# Side-chain mutations in a nanobody modelled against a LysM domain-containing protein

A leucine in a loop near the C-terminus of the target lay among three side chains of the starting nanobody, all of them aromatic. The target was a LysM domain-containing protein from Pseudonocardiaceae, possibly represented by only part of its sequence. All structures and outcomes were computed, and none was measured experimentally.

Target sequence: RQAPPAPAQQSAPVQQQQQQRSAPVQQQAAPAPVVVALPSSNPAGDYEIKAGDSLSKIADELKVEGGWAKLHELNKDFIPNADLIMPGMKIATK

Starting nanobody (VHH): QVQLQESGGGLVQPGGSLRLSCTASESISNLYYMGWYRQISGKERELVARIFSDDGGTDYSDSVKGRFTITRDNTKNTVYLQMNSLKRGDTAVYYCNAYKRMPGAFLEIWGQGTQVTVSS

Co-folded model of the target and the binder:
Amino acid sequence: RQAPPAPAQQSAPVQQQQQQRSAPVQQQAAPAPVVVALPSSNPAGDYEIKAGDSLSKIADELKVEGGWAKLHELNKDFIPNADLIMPGMKIATK
Amino acid sequence: QVQLQESGGGLVQPGGSLRLSCTASESISNLYYMGWYRQISGKERELVARIFSDDGGTDYSDSVKGRFTITRDNTKNTVYLQMNSLKRGDTAVYYCNAYKRMPGAFLEIWGQGTQVTVSS
């Protein structure tokens, strides 16, 4: 039972000595680009992706229980990124 | 290699406006889409808005519809996010993002992020 913290009152002069972890105002380099797989059609697909579709919009339109997350799960082997789908692909909705 | 350069972030009061810019190192007509994600502290990065290269179609998260507008200028290889009626809940690091088609793959590209802080 290690409830009591050590009382450390005299800390101001020494505790401050280096622990100015002031992050510099940031200039961080952008990450390197990453190669990612194309999404592909699900052979069991029953819905064709149209221009302007998202998994969220499709789930709302078809009233999929579980929403876009369910659609992504049903198609997880074909859609690695839920935001990256292409017109003409077929996806399973059930 | 394709790079994205962001600018325009900063501190603004609630109800204010900011405009973010993202310039690509190559023609944006060659990209599948460009857009913006944001990371609110303590949360996962989320899509804010995107614009598709082929037809100029746009997609917005529900939380920003009617307040944010994404546009593009192909001659400057730049995408803009006009953010109006900003709320404290819009405070986040905003990241520009794009996908470029490659043979058999996409190339996923991110900018460095720009801080937007909405505070009085």
């Amino acid at each position: 039972r290690q409830a009591p913290p050590a009382p450390a009152q005299q800390s101001a002069p020494v505790q401050q000595q280096q622990q100015q972890r002031s992050a510099p105002v940031q200039q961080q380099a952008a990450p390197a680009p990453v190669v990612v797989a194309l999404p592909s059609s699900n052979p069991a697909g029953d819905y064709e992706i149209k221009a302007g579709d998202s998994l969220s919009k499709i789930a709302d339109e078809l009233k999929v229980e579980g929403g876009w997350a369910k659609l992504h799960e049903l198609n997880k082997d074909f859609i690695p990124n839920a935001d990256l789908i292409m017109p003409g692909m077929k996806i399973a909705t059930k | 290699q394709v790079q994205l350069q962001e600018s325009g972030g900063g501190l603004v009061q609630p109800g204010g406006s900011l405009r973010l810019s993202c310039t690509a190192s190559e023609s944006i007509s060659n990209l599948y889409y460009m857009g913006w994600y944001r990371q609110i502290s303590g949360k996962e990065r989320e899509l804010v808005a995107r614009i598709f290269s082929d037809d100029g179609g746009t997609d917005y998260s529900d939380s920003v519809k009617g307040r944010f507008t994404i546009t593009r200028d192909n001659t400057k290889n730049t995408v803009y996010l006009q953010m109006n009626s900003l709320k404290r809940g819009d405070t986040a690091v905003y990241y520009c993002n794009a996908y470029k088609r490659m043979p058999g793959a996409f190339l996923e590209i991110w900018g460095q992020g720009t801080q937007v802080t909405v505070s009085s």

Residues are numbered sequentially along each chain, without an antibody numbering scheme. The leucine, target L84, met binder Y32, Y99 and F106. CDR3 also paired backbone to backbone with the target strand at V34 and V36, while binder Y37 and R50 hydrogen-bonded to target D83. Each candidate was built on and compared with the baseline, the best design so far, and mutations always refer to the binder.

## A105F/L107Q/E108I

Variant A105F/L107Q/E108I behaved in the model as a severely compromised binder and could not be placed reliably. In CDR3, A105 had only grazed the target, L107 had rested on target P33 and V35, and E108 had paired with the target V34 backbone. Added bulk or lost hydrophobicity may have disturbed this pairing, but the three effects could not be separated.

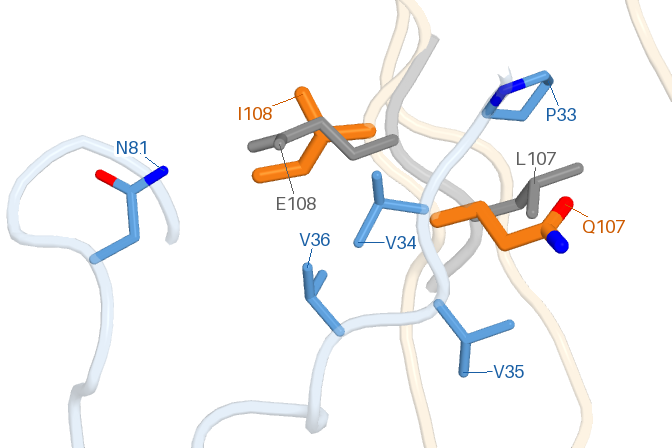
E108I and L107Q laid onto the earlier pose near target P33, V34, V35 and V36, with old side chains gray, new ones orange and target residues blue. Each close-up shows one of several predicted models, with close polar atoms joined by dashes; the discussion ignores those that don't recur across predictions.

## Y33R

With Y33R introduced, predicted affinity fell. The CDR1 tyrosine had lightly touched target D83 and L84, and arginine only brushed D83, forming no salt bridge. Binder E108 gained a hydrogen bond to target N81, but Y32 lost its packing against target L84 and M86, and R50 its bond to the D83 backbone. The ring may therefore have supported neighbouring contacts.

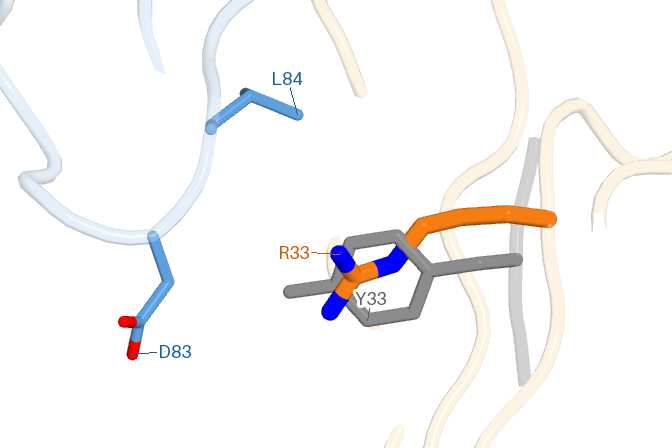
Y33R beside target D83 and L84.

## A105M/F106M/E108I

A105M/F106M/E108I amounted to a downgrade in predicted binding. Backbone pairing survived and M105 gained contact with target V35, but the pose shifted and binder I109 left target P33. Whereas F106 had covered target L38, P39, L84 and M86, methionine reached only L38 and L84. A flexible chain plausibly filled this hydrophobic patch less well than a ring, although that mutation was not isolated.

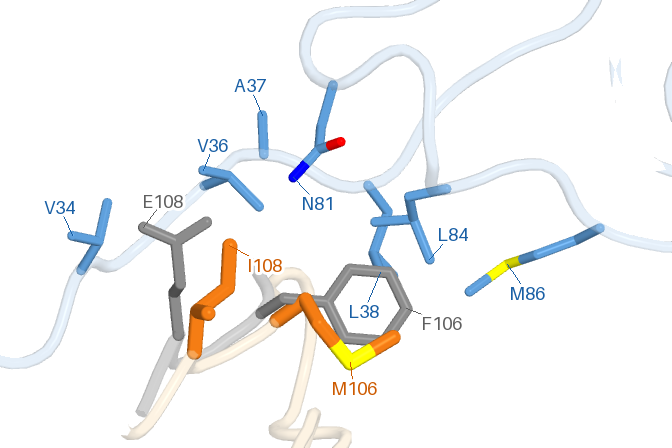
F106M and E108I with target V34, V36, L38, L84 and M86.

## D55V/Y99H/G104M

D55V/Y99H/G104M was expected to weaken binding greatly, and no dependable pose emerged. Binder D55 in CDR2 and G104 in CDR3 had been marginal to the interface, whereas Y99 had contacted target L84 and hydrogen-bonded to N81. Histidine offers less hydrophobic surface, and replacing glycine restricts a loop, so either could have contributed.

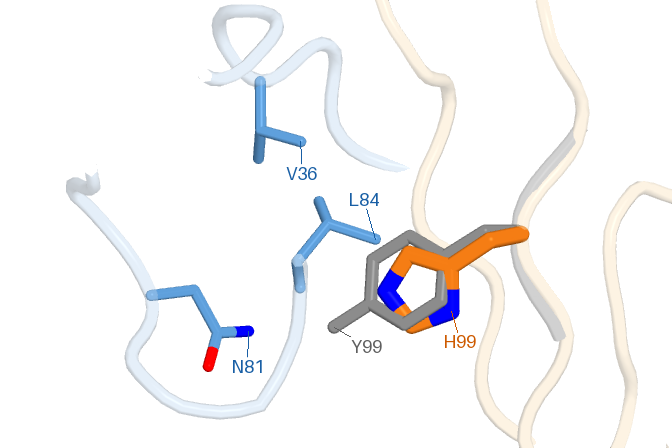
Y99H laid onto the earlier pose near target V36, N81 and L84.

## Y32N/Y99F/G104L

The binder was changed by Y32N/Y99F/G104L, and a large predicted impairment followed, leaving its position uncertain. Y32 in CDR1 had lain against target L84 and M86 and hydrogen-bonded to the I85 backbone, a reach that asparagine would struggle to match. The candidate also lacked the Y99 hydroxyl and the flexibility of G104, so no single cause could be assigned.

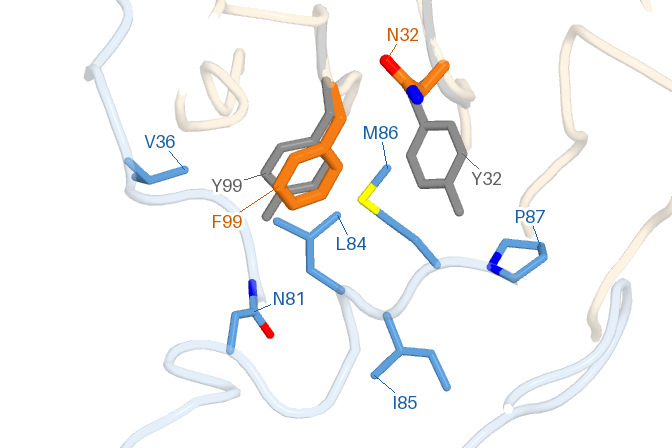
Y99F and Y32N laid onto the earlier pose near target N81, L84, I85 and M86.

## G57I

Following G57I, the binder was predicted to hold the target more tightly. This CDR2 glycine had made no persistent contact, whereas isoleucine settled against target A51 and G52. These small loop residues probably left room for a branched hydrocarbon to add contact without displacing anything. G57I was carried into the baseline.

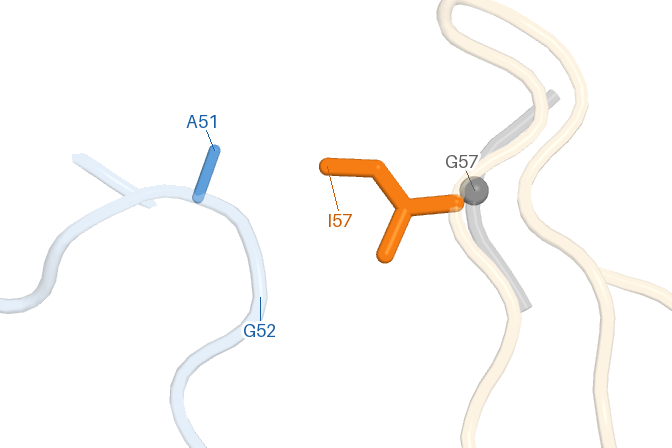
G57I beside target A51 and G52.

## Y32F/R50L/E108D

Variant Y32F/R50L/E108D was modelled as a much poorer binder, with no trustworthy pose. Binder Y32 and R50, the latter in CDR2, had hydrogen-bonded to the backbone of target I85 and D83, which neither replacement side chain could do. Aspartate also shortened the side chain that had rested on target V36. Any of these changes might have been responsible.

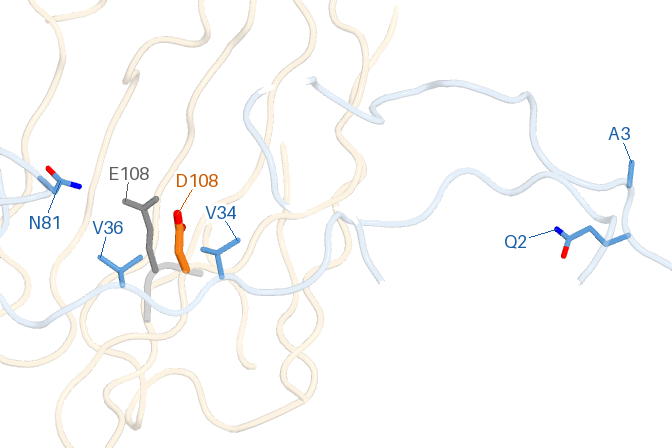
E108D near target V34, V36 and N81.

## D59K/R101K/L107F

With D59K/R101K/L107F in place, computed affinity dropped sharply and the complex was poorly defined. D59 in CDR2 had formed a salt bridge with target K57, so lysine would probably have turned attraction into repulsion. However, the loss of R101, which skimmed target M86, and a bulkier residue against target P33 and V35 may also have mattered.

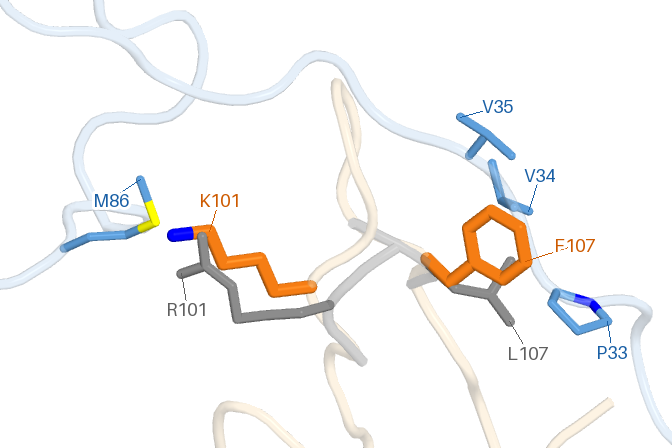
L107F and R101K near target P33, V35 and M86.

## Y32S

Y32S was a major downgrade to predicted binding, and its placement was unreliable. Serine retains a hydroxyl but holds it close to the main chain. It presumably could neither reach the target I85 backbone nor replace the ring against L84 and M86. This single mutation showed that the baseline depended on its tyrosine here.

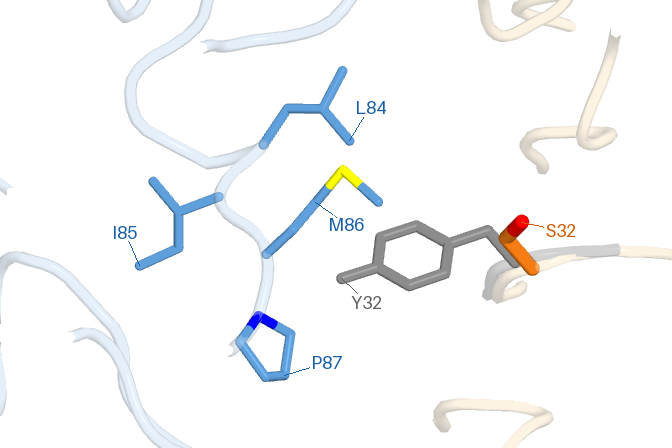
Y32S laid onto the earlier pose near target L84, I85 and M86.

## E108S

E108S was expected to reduce binding substantially, and it gave no credible pose. The hydrogen bond from E108 to target V34 used backbone atoms, which serine retains. The likelier deficit was side-chain contact with the strand, since glutamate had also leaned on target V36.

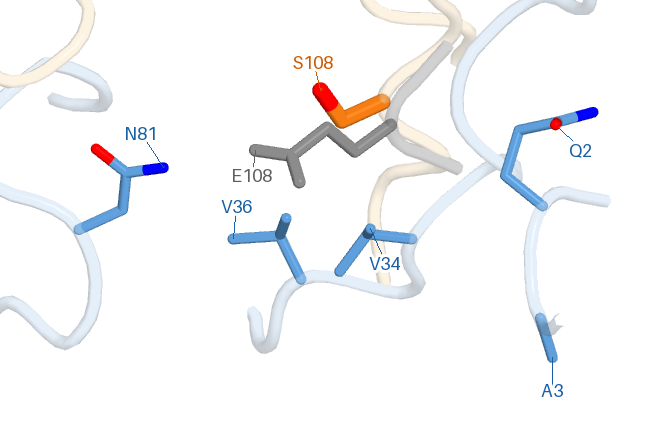
E108S near target V34, V36 and N81.

## E108F

The mutation E108F brought a severe predicted impairment, and the binder could not be positioned with confidence. Phenylalanine offered ample nonpolar surface where glutamate had met target V34 and V36. Hydrophobicity alone was thus insufficient, perhaps because a large, rigid ring crowded the paired strands.

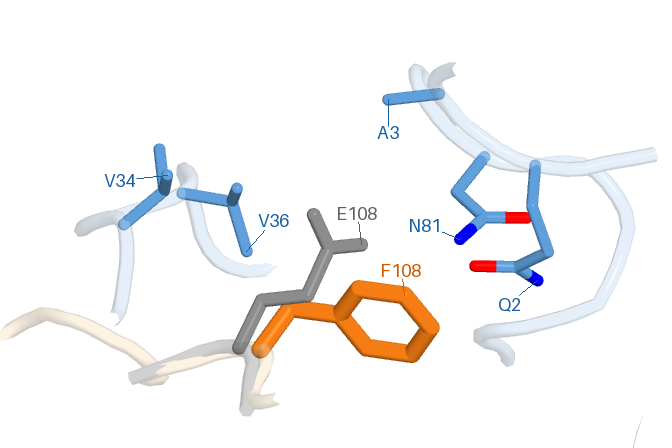
E108F laid onto the earlier pose near target V34, V36 and N81.

## L107N

After L107N, the binder was predicted to bind far less tightly, without a settled pose. Leucine had lain against target P33 and V35. Asparagine is similar in size, but its amide would find no side-chain hydrogen-bond partner in either residue, suggesting that this face of the strand favored a nonpolar neighbour.

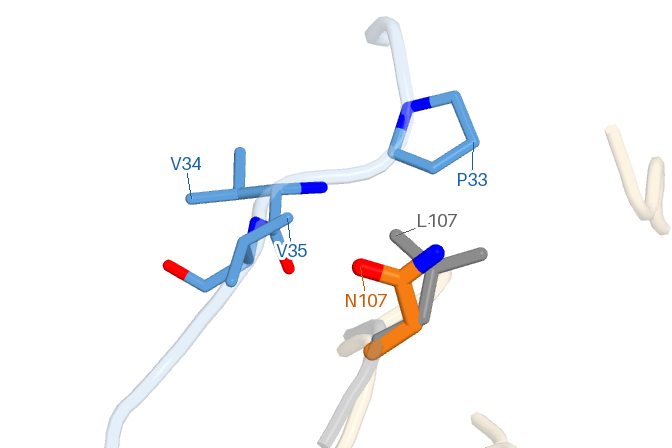
L107N laid onto the earlier pose near target P33, V34 and V35.

## Y99Q/R101M/F106V

Variant Y99Q/R101M/F106V behaved computationally as a badly weakened binder whose pose remained unresolved. In the baseline, Y99 contacted target V36, N81 and L84, R101 grazed M86, and F106 spanned L38, P39, L84 and M86. Removing both rings probably left much of this hydrophobic surface uncovered, although their separate contributions were unknown.

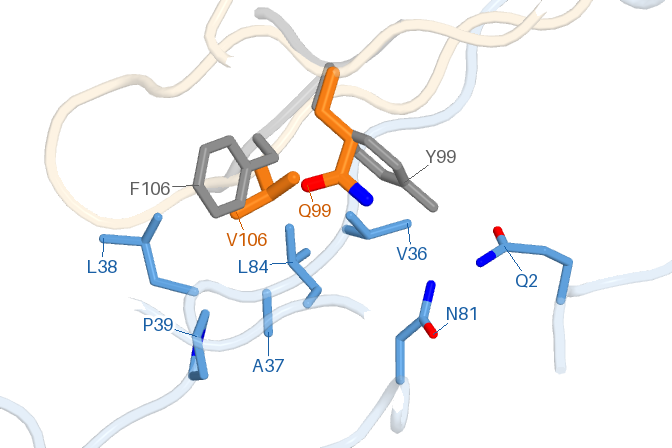
F106V and Y99Q laid onto the earlier pose near target V36, L38, P39, N81 and L84.

## Y99I/E108V/I109V

With Y99I/E108V/I109V introduced, predicted affinity rose markedly. I99 kept contact with target L84 while giving up V36 and the hydrogen bond to N81. V108 preserved the backbone bond to target V34 and packed against that residue in place of V36, and V109 no longer held target P33. Elsewhere, binder Y33 replaced Y32 against target L84, and L107 lost contact with target V35.

Beta-branched residues favor extended backbones and may have stabilized the strand pairing. The contacts alone did not explain so large a gain, and no single mutation could be credited. All three were carried into the baseline.

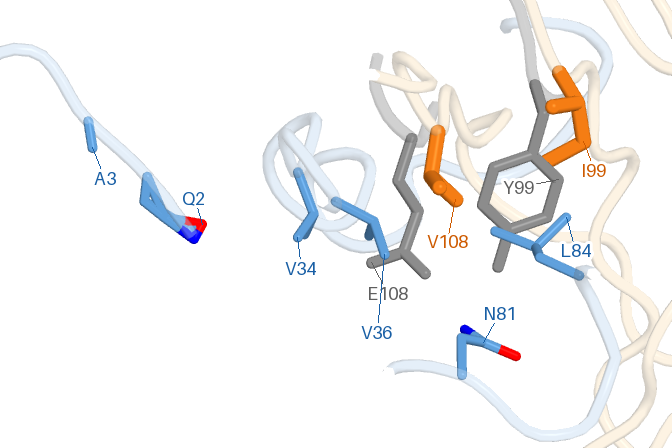
E108V and Y99I with target V34, V36, N81 and L84.

## F106Y

F106Y proved a steep downgrade in modelled binding. Tyrosine kept both the backbone bond to target V36 and the packing against L38, P39, L84 and M86, so the contacts did not account for the result. One possibility is that the added hydroxyl was costly to bury in these nonpolar surroundings.

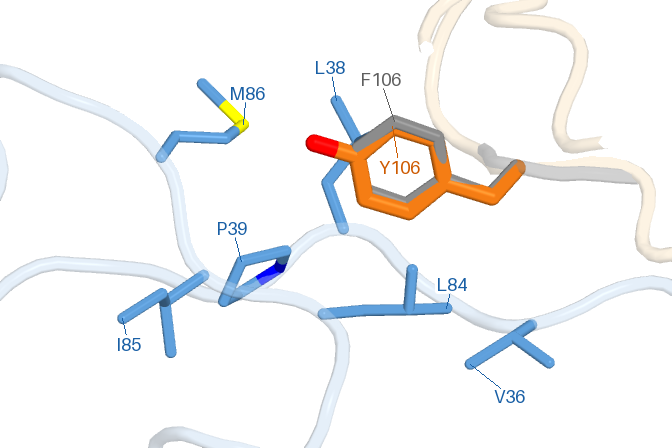
F106Y among target V36, L38, P39, L84 and M86.

## D59Q/R101Y/F106M

D59Q/R101Y/F106M was expected to diminish binding greatly, and no convincing complex was obtained. Glutamine removed the charge that paired with target K57, tyrosine replaced an arginine that now rested on target M86, and methionine removed the F106 ring. Each altered an existing contact, so the loss could not be apportioned.

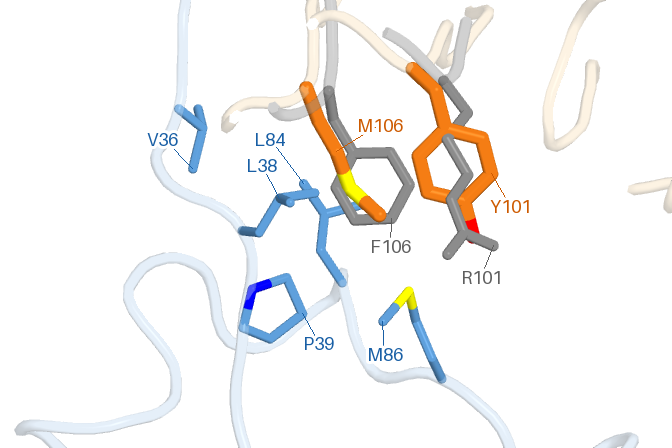
F106M and R101Y near target L38, P39, L84 and M86.

## V108A

The binder was altered by V108A, and predicted binding declined. Alanine maintained the backbone bond to target V34 but lost the side-chain packing there, and binder Q112 parted from target A30. This comparison isolated a benefit of valine over alanine, plausibly because its branches covered the neighbouring strand while remaining compact.

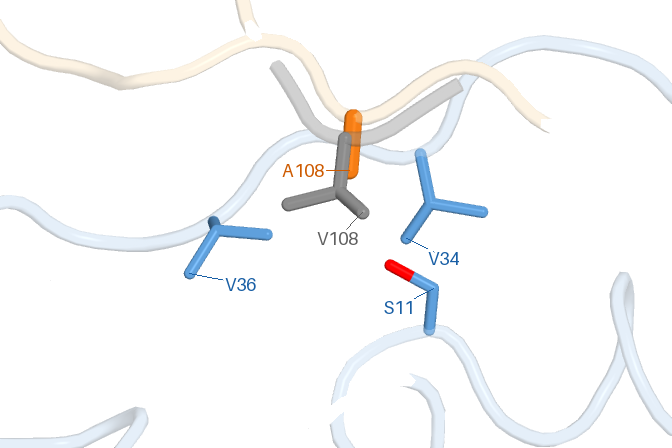
V108A near target V34 and V36, with the old binder laid onto the new pose.

## Y33I/G104V/F106V

Following Y33I/G104V/F106V, the binder was expected to bind much more weakly, and its orientation was uncertain. The rings of Y33 and F106 had both contacted target L84, while G104 had passed lightly over target A37 and L38. Smaller side chains may have exposed the leucine, and valine may have strained the loop at position 104.

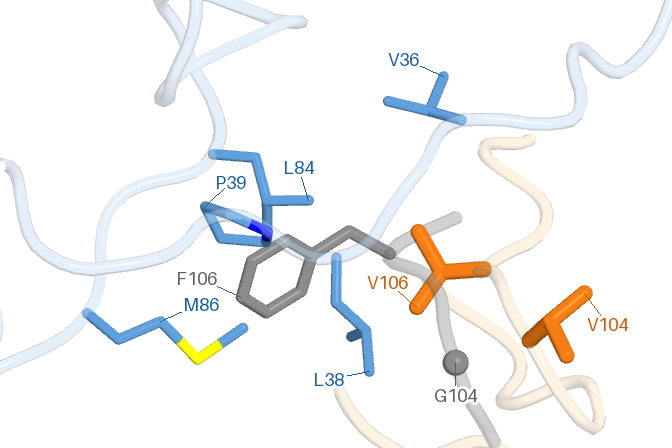
F106V and G104V near target L38, P39, L84 and M86.

## A105P

Variant A105P behaved in the prediction as a heavily impaired binder with no well-supported pose. Alanine had made only glancing contact with target V35 to L38, so lost packing was an unlikely explanation. Proline restricts the backbone and may have distorted the approach of the adjacent F106 to target V36.

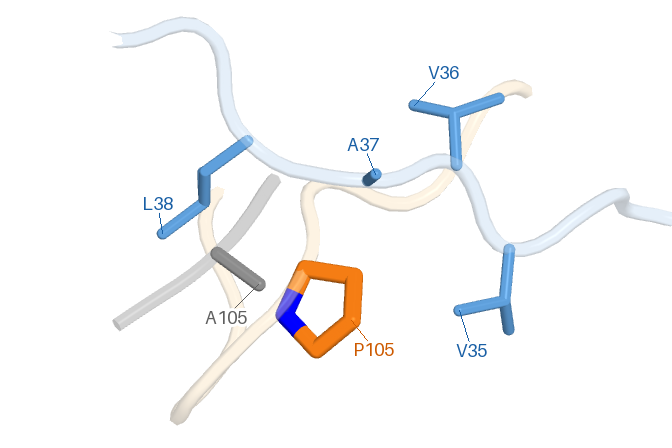
A105P near target V35, V36, A37 and L38.

## The final design and the preferences of the target

The best design was G57I/Y99I/E108V/I109V. It was predicted to bind far better than the starting nanobody, and its interface was modelled with confidence.

Final sequence: QVQLQESGGGLVQPGGSLRLSCTASESISNLYYMGWYRQISGKERELVARIFSDDGITDYSDSVKGRFTITRDNTKNTVYLQMNSLKRGDTAVYYCNAIKRMPGAFLVVWGQGTQVTVSS

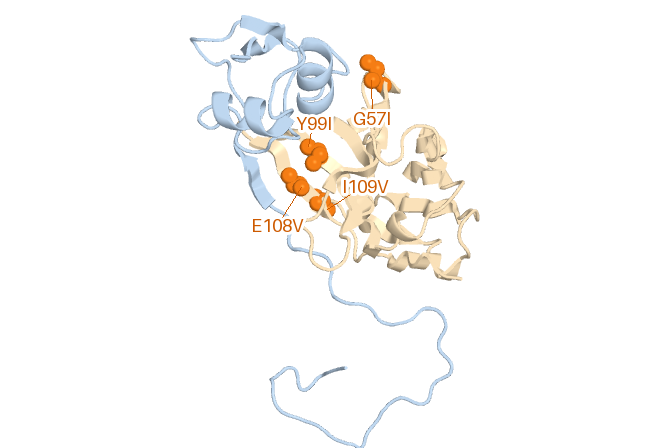
The final complex, with the target pale blue, the binder pale orange and side chains that differ from the start shown as orange spheres.

The predictions favored a CDR3 paired with the target strand at V34 and V36 through binder positions 108 and 106. Position 106 was best served by phenylalanine, bridging target L38, P39, L84 and M86, and even tyrosine was disfavored. Valine suited position 108, a nonpolar leucine was preferred to asparagine at 107, and isoleucine at 99 covered target L84 as part of the favorable triple mutation.

Beyond CDR3, the models favored isoleucine at 57 against target A51, and tyrosines at 32 and 33 for the target I85 backbone and L84. The final design also retained the bonds from binder Y37 and R50 to target D83, the salt bridge from D59 to target K57, and the contact of R101 with target M86, although none was tested alone. Framework residues R45, Y95 and W110 rested on target P31, while binder D62 remained near the like-charged target D60.

The predictions argued against proline at 105, polar groups at 106 or 107, very small or aromatic side chains at 108, serine at 32 and arginine at 33. Replacing G104 was also associated with large predicted losses, though only in combination with other mutations.